The target, a DUF5753 domain-containing protein from Nocardia, poses a problem of mixed chemistry. Its strands expose leucines and aromatic rings, while the neighboring loops present serines, arginines and backbone polar groups. A binder has to cover the greasy surface without stranding the polar atoms beside it. Every structure and binding outcome here is computed, not measured.

Target sequence: MATNAVDVREYPLLGGQTAYAVTRGTHTILVTPPSRISSPTHWEIWRLRSSCTLARARTAAEGIEHAHAILTR

Starting antibody Fv: VH: EVQLVQSGAEVKKPGESLKISCKGSGYIFLIYYIGWVRQMPGKGLEWMGIIDPHKSITRYSPSFQGQVTISADKSISTAYLQWSSLKASDTAMYYCARITRGVLAMDFWGQGTLVTVSS VL: DIQMTQSPSSLSASVGDRVTITCRASQSVSNYLNWYQQKPGKAPKLLIYAASSLQSGVPSRFSGSGSGTDFTLTISSLQPEDFATYYCQQDYNLPWTFGQGTKVEVK

Modelled complex:
Amino acid sequence: MATNAVDVREYPLLGGQTAYAVTRGTHTILVTPPSRISSPTHWEIWRLRSSCTLARARTAAEGIEHAHAILTR
Amino acid sequence: EVQLVQSGAEVKKPGESLKISCKGSGYIFLIYYIGWVRQMPGKGLEWMGIIDPHKSITRYSPSFQGQVTISADKSISTAYLQWSSLKASDTAMYYCARITRGVLAMDFWGQGTLVTVSS
Amino acid sequence: DIQMTQSPSSLSASVGDRVTITCRASQSVSNYLNWYQQKPGKAPKLLIYAASSLQSGVPSRFSGSGSGTDFTLTISSLQPEDFATYYCQQDYNLPWTFGQGTKVEVK
Repeated sequence: MATNAVDVREYPLLGGQTAYAVTRGTHTILVTPPSRISSPTHWEIWRLRSSCTLARARTAAEGIEHAHAILTR
Repeated sequence: EVQLVQSGAEVKKPGESLKISCKGSGYIFLIYYIGWVRQMPGKGLEWMGIIDPHKSITRYSPSFQGQVTISADKSISTAYLQWSSLKASDTAMYYCARITRGVLAMDFWGQGTLVTVSS
Repeated sequence: DIQMTQSPSSLSASVGDRVTITCRASQSVSNYLNWYQQKPGKAPKLLIYAASSLQSGVPSRFSGSGSGTDFTLTISSLQPEDFATYYCQQDYNLPWTFGQGTKVEVK
């Protein structure tokens, strides 16, 4: 079953934080919260299985918007 | 059901190499870090290092820098700890644990791998 | 490196006792302090994160308090399954460090 709709799935993390997987078809983009040992002030947006950050965001909502835009280009 | 499954116990001689594994399942492997912890017989816990398996970036405790290598293969959701030349003092239990990104606690642990190094 | 010192190193207690374990950091770690429980032959288990937040599935008789350099783990009424070794661990600065552990034994 293939879908062209964008799906946003939440992945709760410890301490009340959430990561998001934004998926269209077989393409998944992760939106991950700031981390004190890597990206302490920004959310990161990156393709599943890629080692490169595609974008940064100040909020989860902004990050999801970036992921959505990337998937619908 | 989050699982971190480590490779089985090892009995080795000094000077031999070893690579032990930690396979994660039941969660998105790449959104967590993996840490390694040593416990020498009858002793406490010692943090060895951490890997971001997404970026393949590692950080080591100074006590273990140059003594071990931490790596990951993200295609099979597996982290590794390896020695190029084991010493008898490497005899210990080795745990992997996943580490959450925001709160950097080790919230789920593997079952441990016992490494025994003796002639 | 931030040194973590636990007190006591061991203690003997009976079921129903209130047990208090302390952990002192050599410099401030804010609230970035975790507590783990380890039973013989088992992997450690996270009890408390961020000094005072209880991990899911951990009984409410466990509590954590403190900030800065001085931290406490309390078991309000010790149960048979609580005989174990307890470790504090800071995640404020790398390298992360554990306390030396506190063994809670049956009296």

Numbering is sequential along each chain. HC and LC mark the antibody's heavy and light chains, and residues without a chain label belong to the target. Each mutant is built on the best design so far, the parent, and compared with it.

## HC Thr100 to Asp

HC Thr100, in CDR-H3, rests against target Leu14. With Asp here, the binder likely ranks above the parent, and the mutation is carried forward.

The aspartate touches both Leu13 and Leu14 and hydrogen bonds to the Leu14 backbone. HC Arg101 meanwhile gains contact with Pro33 and loses its backbone hydrogen bond to Ser35. An acid beside leucines looks odd, but a strand also offers amide groups, and satisfying one probably accounts for the gain.

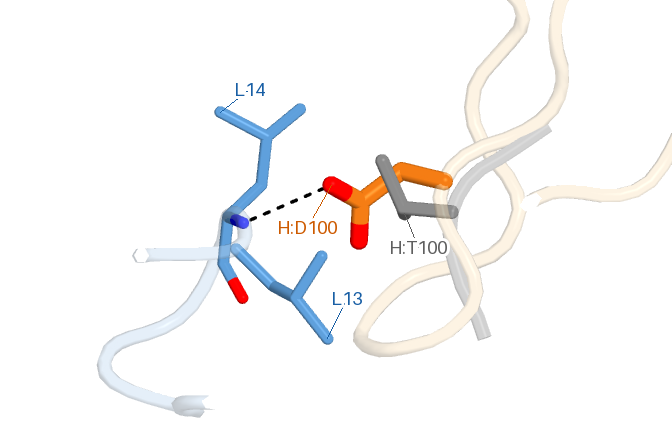
HC Thr100 to Asp, with the old side chain in gray, the new one in orange, and target Leu13 and Leu14 in blue. The close-ups each come from a single predicted structure, whose polar contacts are dashed; the text follows the consensus of the predictions, so the two can differ.

## HC Gly102 to Trp

HC Gly102, in CDR-H3, only grazes target Leu13, Leu14 and Gln17. The predicted effect of Trp on binding is strongly unfavorable, and the parent stands.

The new residue lies against Pro34, Ser35 and Arg36, with a backbone hydrogen bond to Arg36, and HC Ile31 gains Trp46. However, HC Asp100 loses Leu13, and HC Arg101 loses Thr32 and Pro33. In this sequence context, the indole seems to be accommodated at its neighbors' expense.

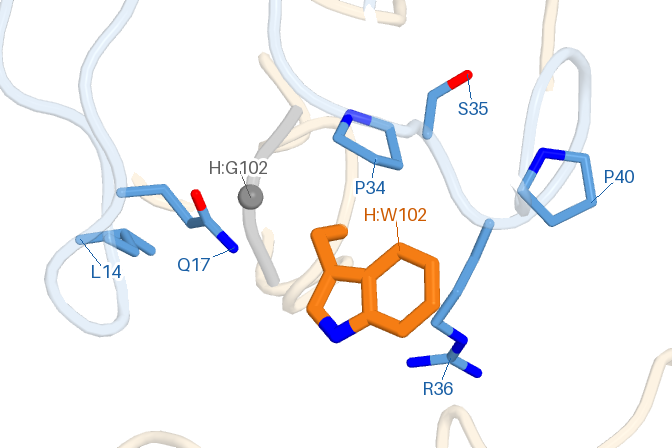
HC Gly102 to Trp, with target Leu14, Gln17, Pro34, Ser35, Arg36 and Pro40.

## HC Leu30 to Glu

HC Leu30, in CDR-H1, leans on target Trp46. The Glu mutant should bind more tightly than the parent, and it becomes the new parent.

Glutamate gives up the tryptophan and hydrogen bonds to the backbone of Arg49, while HC Arg101 slips off Pro33. My reading is that this position suits a polar group able to reach the arginine-bearing loop better than it suits a hydrophobe.

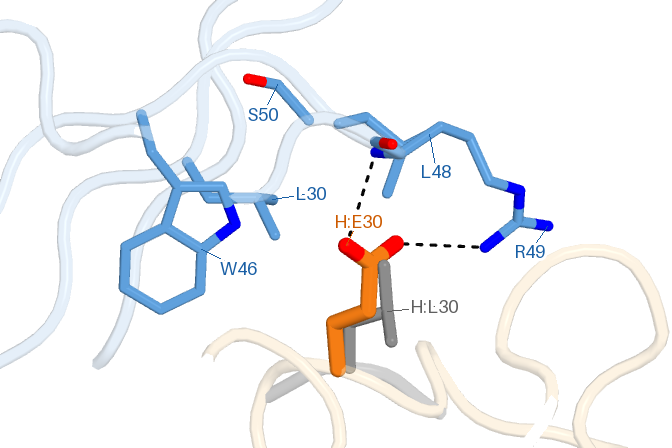
HC Leu30 to Glu, with target Leu30, Trp46, Leu48, Arg49 and Ser50.

## HC Gly102 to Trp, HC Val103 to Glu, LC Trp96 to Phe

HC Gly102 again skims Leu13, Leu14 and Gln17. HC Val103 contacts Leu14 and makes a backbone hydrogen bond to Arg36, and LC Trp96, in CDR-L3, covers Ile37. Modeling suggests that the triple mutant retains about the parent's affinity, so it is not adopted.

This time HC Trp102 lies against Leu13, Gln17, Pro33 and Pro34. HC Glu103 touches Leu14 and Gly15, and LC Phe96 hardly reaches Ile37. New hydrogen bonds join HC Tyr32 to the Pro12 backbone, LC Tyr49 to the Gly15 backbone, and the HC Arg101 backbone to Ser35. The cost of the indole appears to depend on its surroundings, though no single change can be credited with offsetting it.

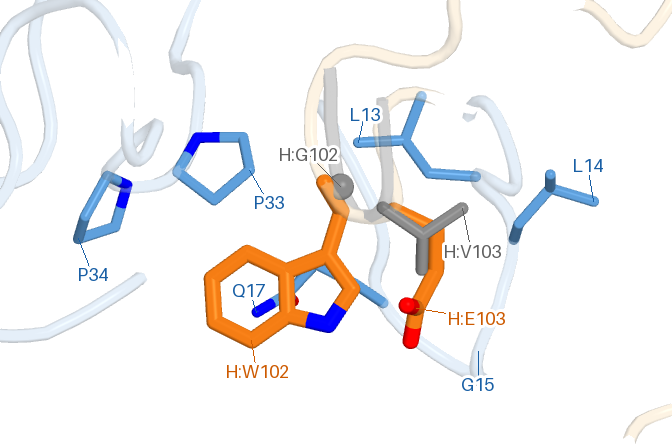
HC Gly102 to Trp and HC Val103 to Glu, with target Leu13, Leu14, Gly15, Gln17, Pro33 and Pro34.

## LC Ser30 to Arg

LC Ser30, in CDR-L1, has no persistent contact with the target. With Arg, the binder likely ranks alongside the parent, which stays.

The arginine finds no steady partner either, so the position is presumably too remote to matter.

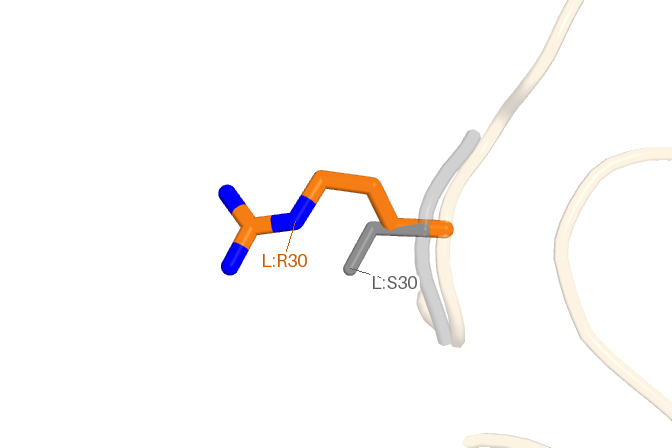
LC Ser30 to Arg, with no target residue near enough to draw.

## HC Pro53 to Leu, HC Val103 to Glu, LC Trp96 to Phe

HC Pro53, in CDR-H2, makes no lasting target contact. HC Val103 touches Leu14 and bonds to Arg36 through its backbone, and LC Trp96 sits on Ile37. Together these mutations are predicted to favor binding, and all three are carried forward.

HC Leu53 still stays off the target, HC Glu103 spans Leu14 and Gly15, and LC Phe96 just brushes Ile37. Elsewhere, HC Glu30 settles against Arg49, LC Leu94 meets Ile37, and the LC Tyr92 backbone bonds to Arg36, while HC Arg59 loses its hydrogen bond to the Ile37 backbone. The gain may come from a small reseating of the loops. The previous triple mutant shared two of these mutations without improving, but it also carried HC Trp102, so the credit cannot be divided.

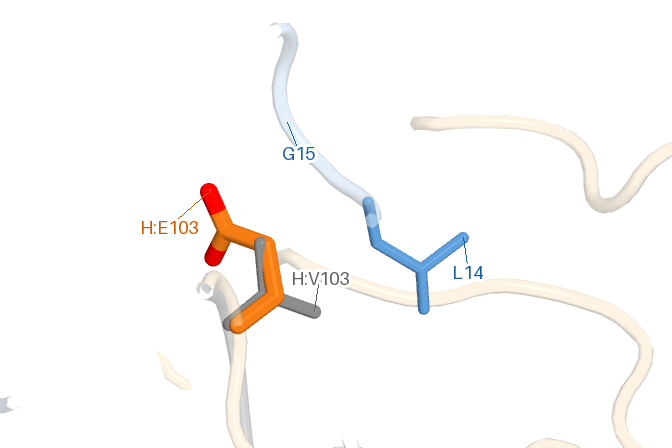
HC Val103 to Glu, with target Leu14 and Gly15.

## LC Tyr92 to Thr

LC Tyr92, in CDR-L3, hydrogen bonds to target Arg36 through its backbone. The Thr mutant should bind about as well as the parent, and it is set aside.

Threonine keeps the same bond. Since the main chain does the work, the ring is probably dispensable.

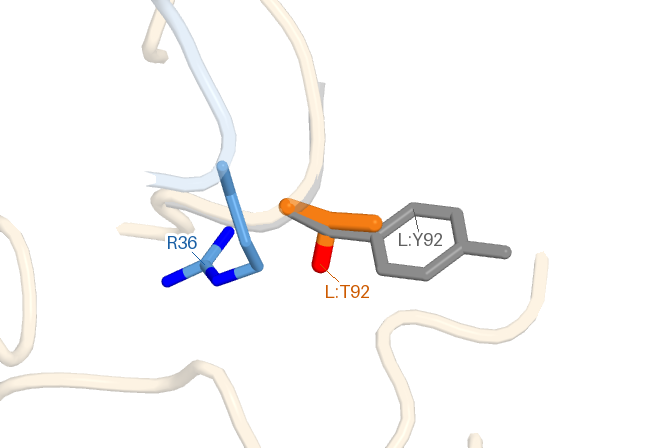
LC Tyr92 to Thr, with target Arg36.

## LC Tyr32 to Trp

LC Tyr32, in CDR-L1, lies against target Arg36. In the model, Trp leaves affinity essentially unchanged, and the parent is kept.

The indole also lies against the arginine, whose backbone hydrogen-bond partner shifts from LC Tyr92 to HC Glu103. Aromatic faces suit a guanidinium group, and either ring seems sufficient.

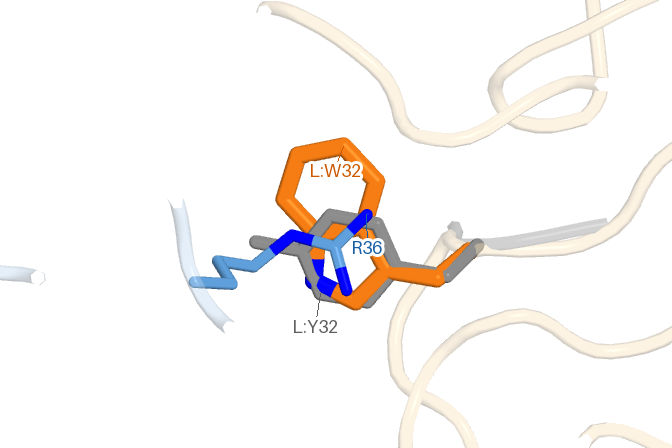
LC Tyr32 to Trp, with target Arg36.

## HC Tyr32 to Phe

HC Tyr32, in CDR-H1, contacts target Leu13. With Phe, the binder likely ranks level with the parent, so Tyr stays.

The ring still meets Leu13, although HC Glu30 loses its packing against Arg49. The hydroxyl apparently contributes little to this nonpolar contact.

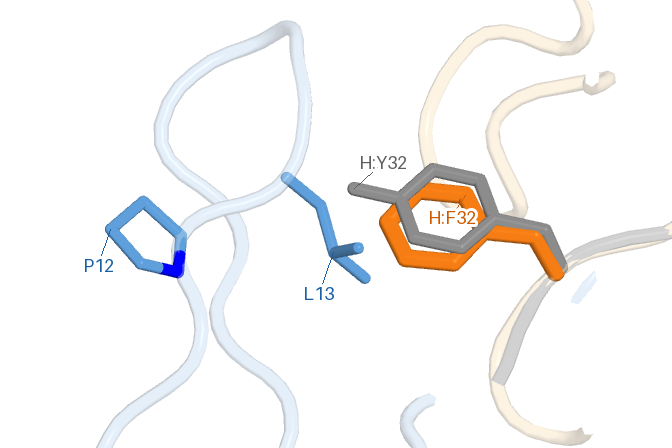
HC Tyr32 to Phe, with target Pro12 and Leu13.

## HC Leu104 to Tyr

HC Leu104, in CDR-H3, nestles against target Arg36 and Ile37. Tyr is predicted to be unfavorable for binding and is not kept.

Tyrosine preserves both contacts and adds hydrogen bonds to Ser35 and the Arg36 backbone, and LC Phe96 now reaches Ile37. These contacts do not explain the loss. The larger ring may fit less comfortably, or its bonds may not repay the removal of water.

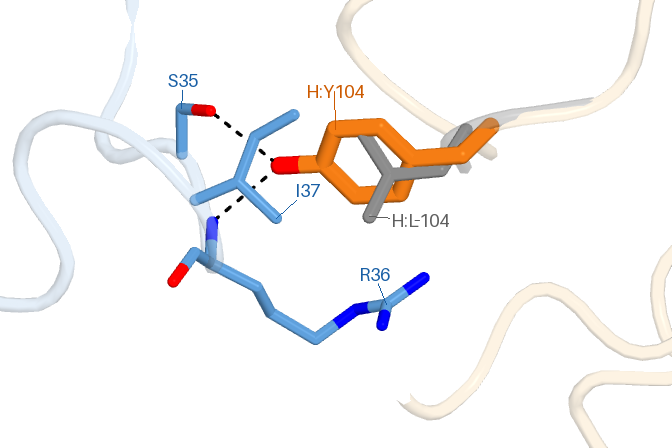
HC Leu104 to Tyr, with target Ser35, Arg36 and Ile37.

## LC Tyr49 to Trp

LC Tyr49, a framework residue, flanks target Leu14. The Trp mutant should hold the target about as tightly as the parent, which remains in place.

The indole covers Leu14 and extends to Gly15. Tyrosine probably already buries the useful part of this surface.

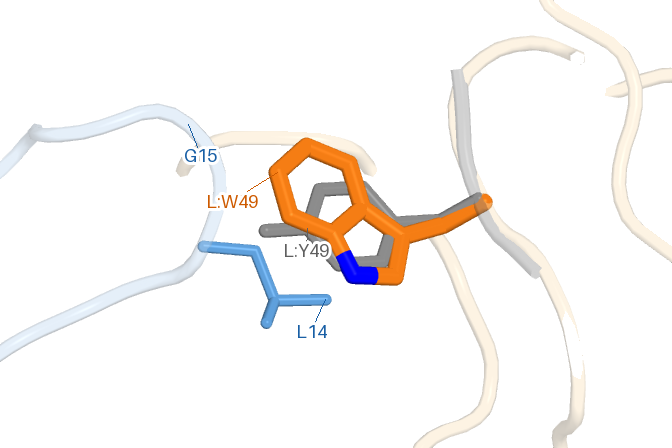
LC Tyr49 to Trp, with target Leu14 and Gly15.

## HC Ser56 to Gly, HC Glu103 to Val, LC Leu94 to Phe

HC Ser56, in CDR-H2, has no stable target contact. HC Glu103 touches Leu14 and Gly15, and LC Leu94, in CDR-L3, touches Ile37. Modeling suggests that this mutant keeps roughly the parent's affinity, and it goes no further.

HC Gly56 remains clear of the target, HC Val103 holds only Leu14, and LC Phe94 takes over on Ile37. HC Arg101 gains a hydrogen bond to Ser38, while LC Tyr92 loses its bond to Arg36. Valine can return without evident cost in this combination, which suggests that the charge at HC 103 is not essential.

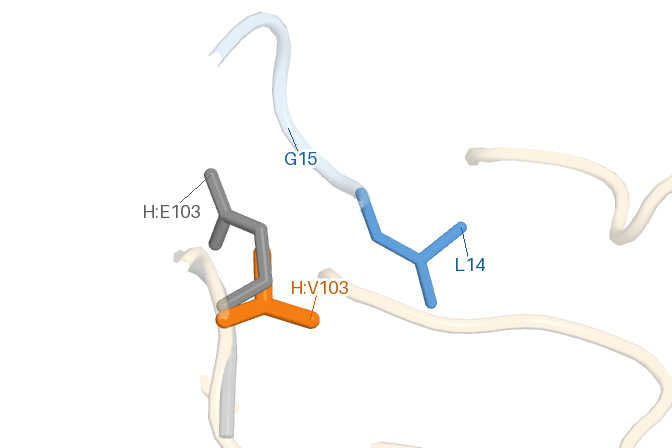
HC Glu103 to Val, with target Leu14 and Gly15.

## HC Tyr33 to Thr, HC Asp100 to Phe, HC Glu103 to Tyr

HC Tyr33, in CDR-H1, hydrogen bonds to Ser35 and Ser38 and rests on Ile37. HC Asp100 contacts Leu13 and Leu14 and bonds to the Leu14 backbone, and HC Glu103 touches Leu14 and Gly15. With all three replaced, the binder likely ranks far below the parent, which is retained.

HC Thr33 no longer engages the target, HC Phe100 keeps only Leu13, and HC Tyr103 touches what the glutamate did. HC Ile50 picks up Ile37 and HC His54 bonds to Glu44, but HC Lys74 loses Arg49 and LC Leu94 loses Ile37. The missing hydrogen bonds at HC 33 and 100 are the likeliest cause, though their effects are not separated.

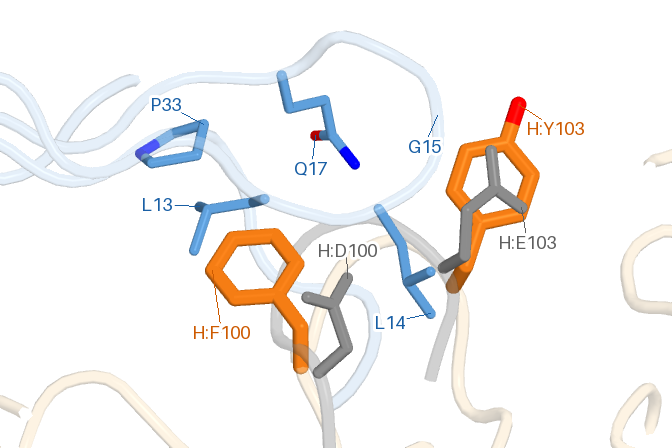
HC Asp100 to Phe and HC Glu103 to Tyr, with target Leu13, Leu14, Gly15, Gln17 and Pro33.

## HC Arg101 to Pro

HC Arg101, in CDR-H3, lies along target Thr32. Pro has no appreciable predicted effect on binding, and the parent stays.

Proline contacts Leu13 and makes a backbone hydrogen bond to Ser35. Ser38 exchanges HC Tyr33 for HC Asp52 and HC Lys55 as partners, and HC His54 bonds to Glu44. HC Lys74 leaves Arg49, and HC Asp100 leaves Leu13. These trades seem to cancel, and the arginine's charge looks unnecessary.

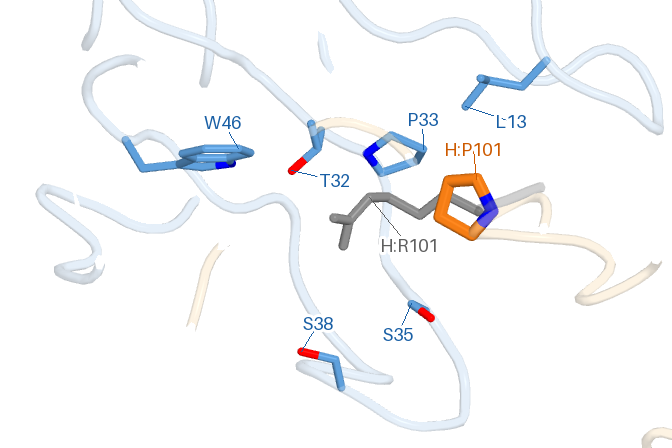
HC Arg101 to Pro, with target Leu13, Thr32, Pro33, Ser35, Ser38 and Trp46.

## HC His54 to Asp, HC Arg101 to His, HC Gly102 to Phe

HC His54, in CDR-H2, contacts Trp46, Ser51 and Thr53. HC Arg101 touches Thr32, and HC Gly102 lightly brushes Leu13, Leu14 and Gln17. This mutant should bind less tightly than the parent, and it is dropped.

HC Asp54 keeps Trp46 but brings its negative charge close to Glu44. HC His101 contacts Leu13, Thr32, Pro33 and Ser35, with hydrogen bonds to the last two, and HC Phe102 meets Leu13 and Gln17. HC Lys74 gains bonds to Ser50 and Ser51, and the backbone bond to Arg36 passes from LC Tyr92 to HC Glu103. Repulsion between the acids plausibly outweighs the additions, although the ring at HC 102 could contribute.

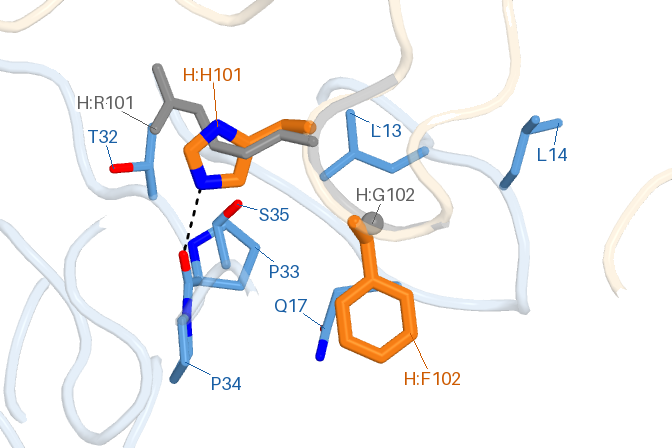
HC Arg101 to His and HC Gly102 to Phe, with target Leu13, Leu14, Gln17, Thr32, Pro33, Pro34 and Ser35.

## The resulting design

The best design overall carries HC Leu30 to Glu, HC Pro53 to Leu, HC Thr100 to Asp, HC Val103 to Glu and LC Trp96 to Phe. It is predicted to bind far better than the starting antibody, and its interface is modeled with confidence.

Its sequence is: VH: EVQLVQSGAEVKKPGESLKISCKGSGYIFEIYYIGWVRQMPGKGLEWMGIIDLHKSITRYSPSFQGQVTISADKSISTAYLQWSSLKASDTAMYYCARIDRGELAMDFWGQGTLVTVSS VL: DIQMTQSPSSLSASVGDRVTITCRASQSVSNYLNWYQQKPGKAPKLLIYAASSLQSGVPSRFSGSGSGTDFTLTISSLQPEDFATYYCQQDYNLPFTFGQGTKVEVK

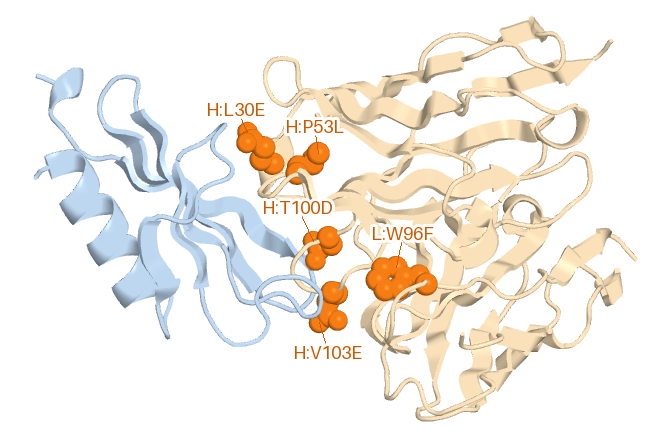
The whole complex, with the target in pale blue, the binder in pale orange, and side chains that differ from the start as orange spheres.

## What this target wants

The predictions favor acids placed where they can reach target backbone. The best-supported choices, each tested alone, are Asp at HC 100 for Leu14 and Glu at HC 30 for Arg49, where the finished model also shows a salt bridge.

Around these, the models favor nonpolar cover: HC Ile28 and HC Ile31 over Tyr11 and Leu30, and aromatic rings at HC 32 and LC 49 over Leu13 and Leu14. The loop from Ser35 to Ser38 is held by the hydrogen-bonding HC Tyr33, aliphatic HC Leu104, a hydrophobe at LC 94, and an aromatic at LC 32. Salt bridges run from LC Asp91 to Arg36 and from HC Lys55 to Glu44, although neither was tested by mutation.

The predictions argue against Tyr at HC 104 and give no reason to replace Gly at HC 102 with a large ring. Less certainly, they disfavor an acid at HC 54 beside Glu44 and the joint loss of the polar groups at HC 33 and 100. Larger rings at LC 32 and 49 bring no predicted gain, and added contacts alone are a poor guide at this site.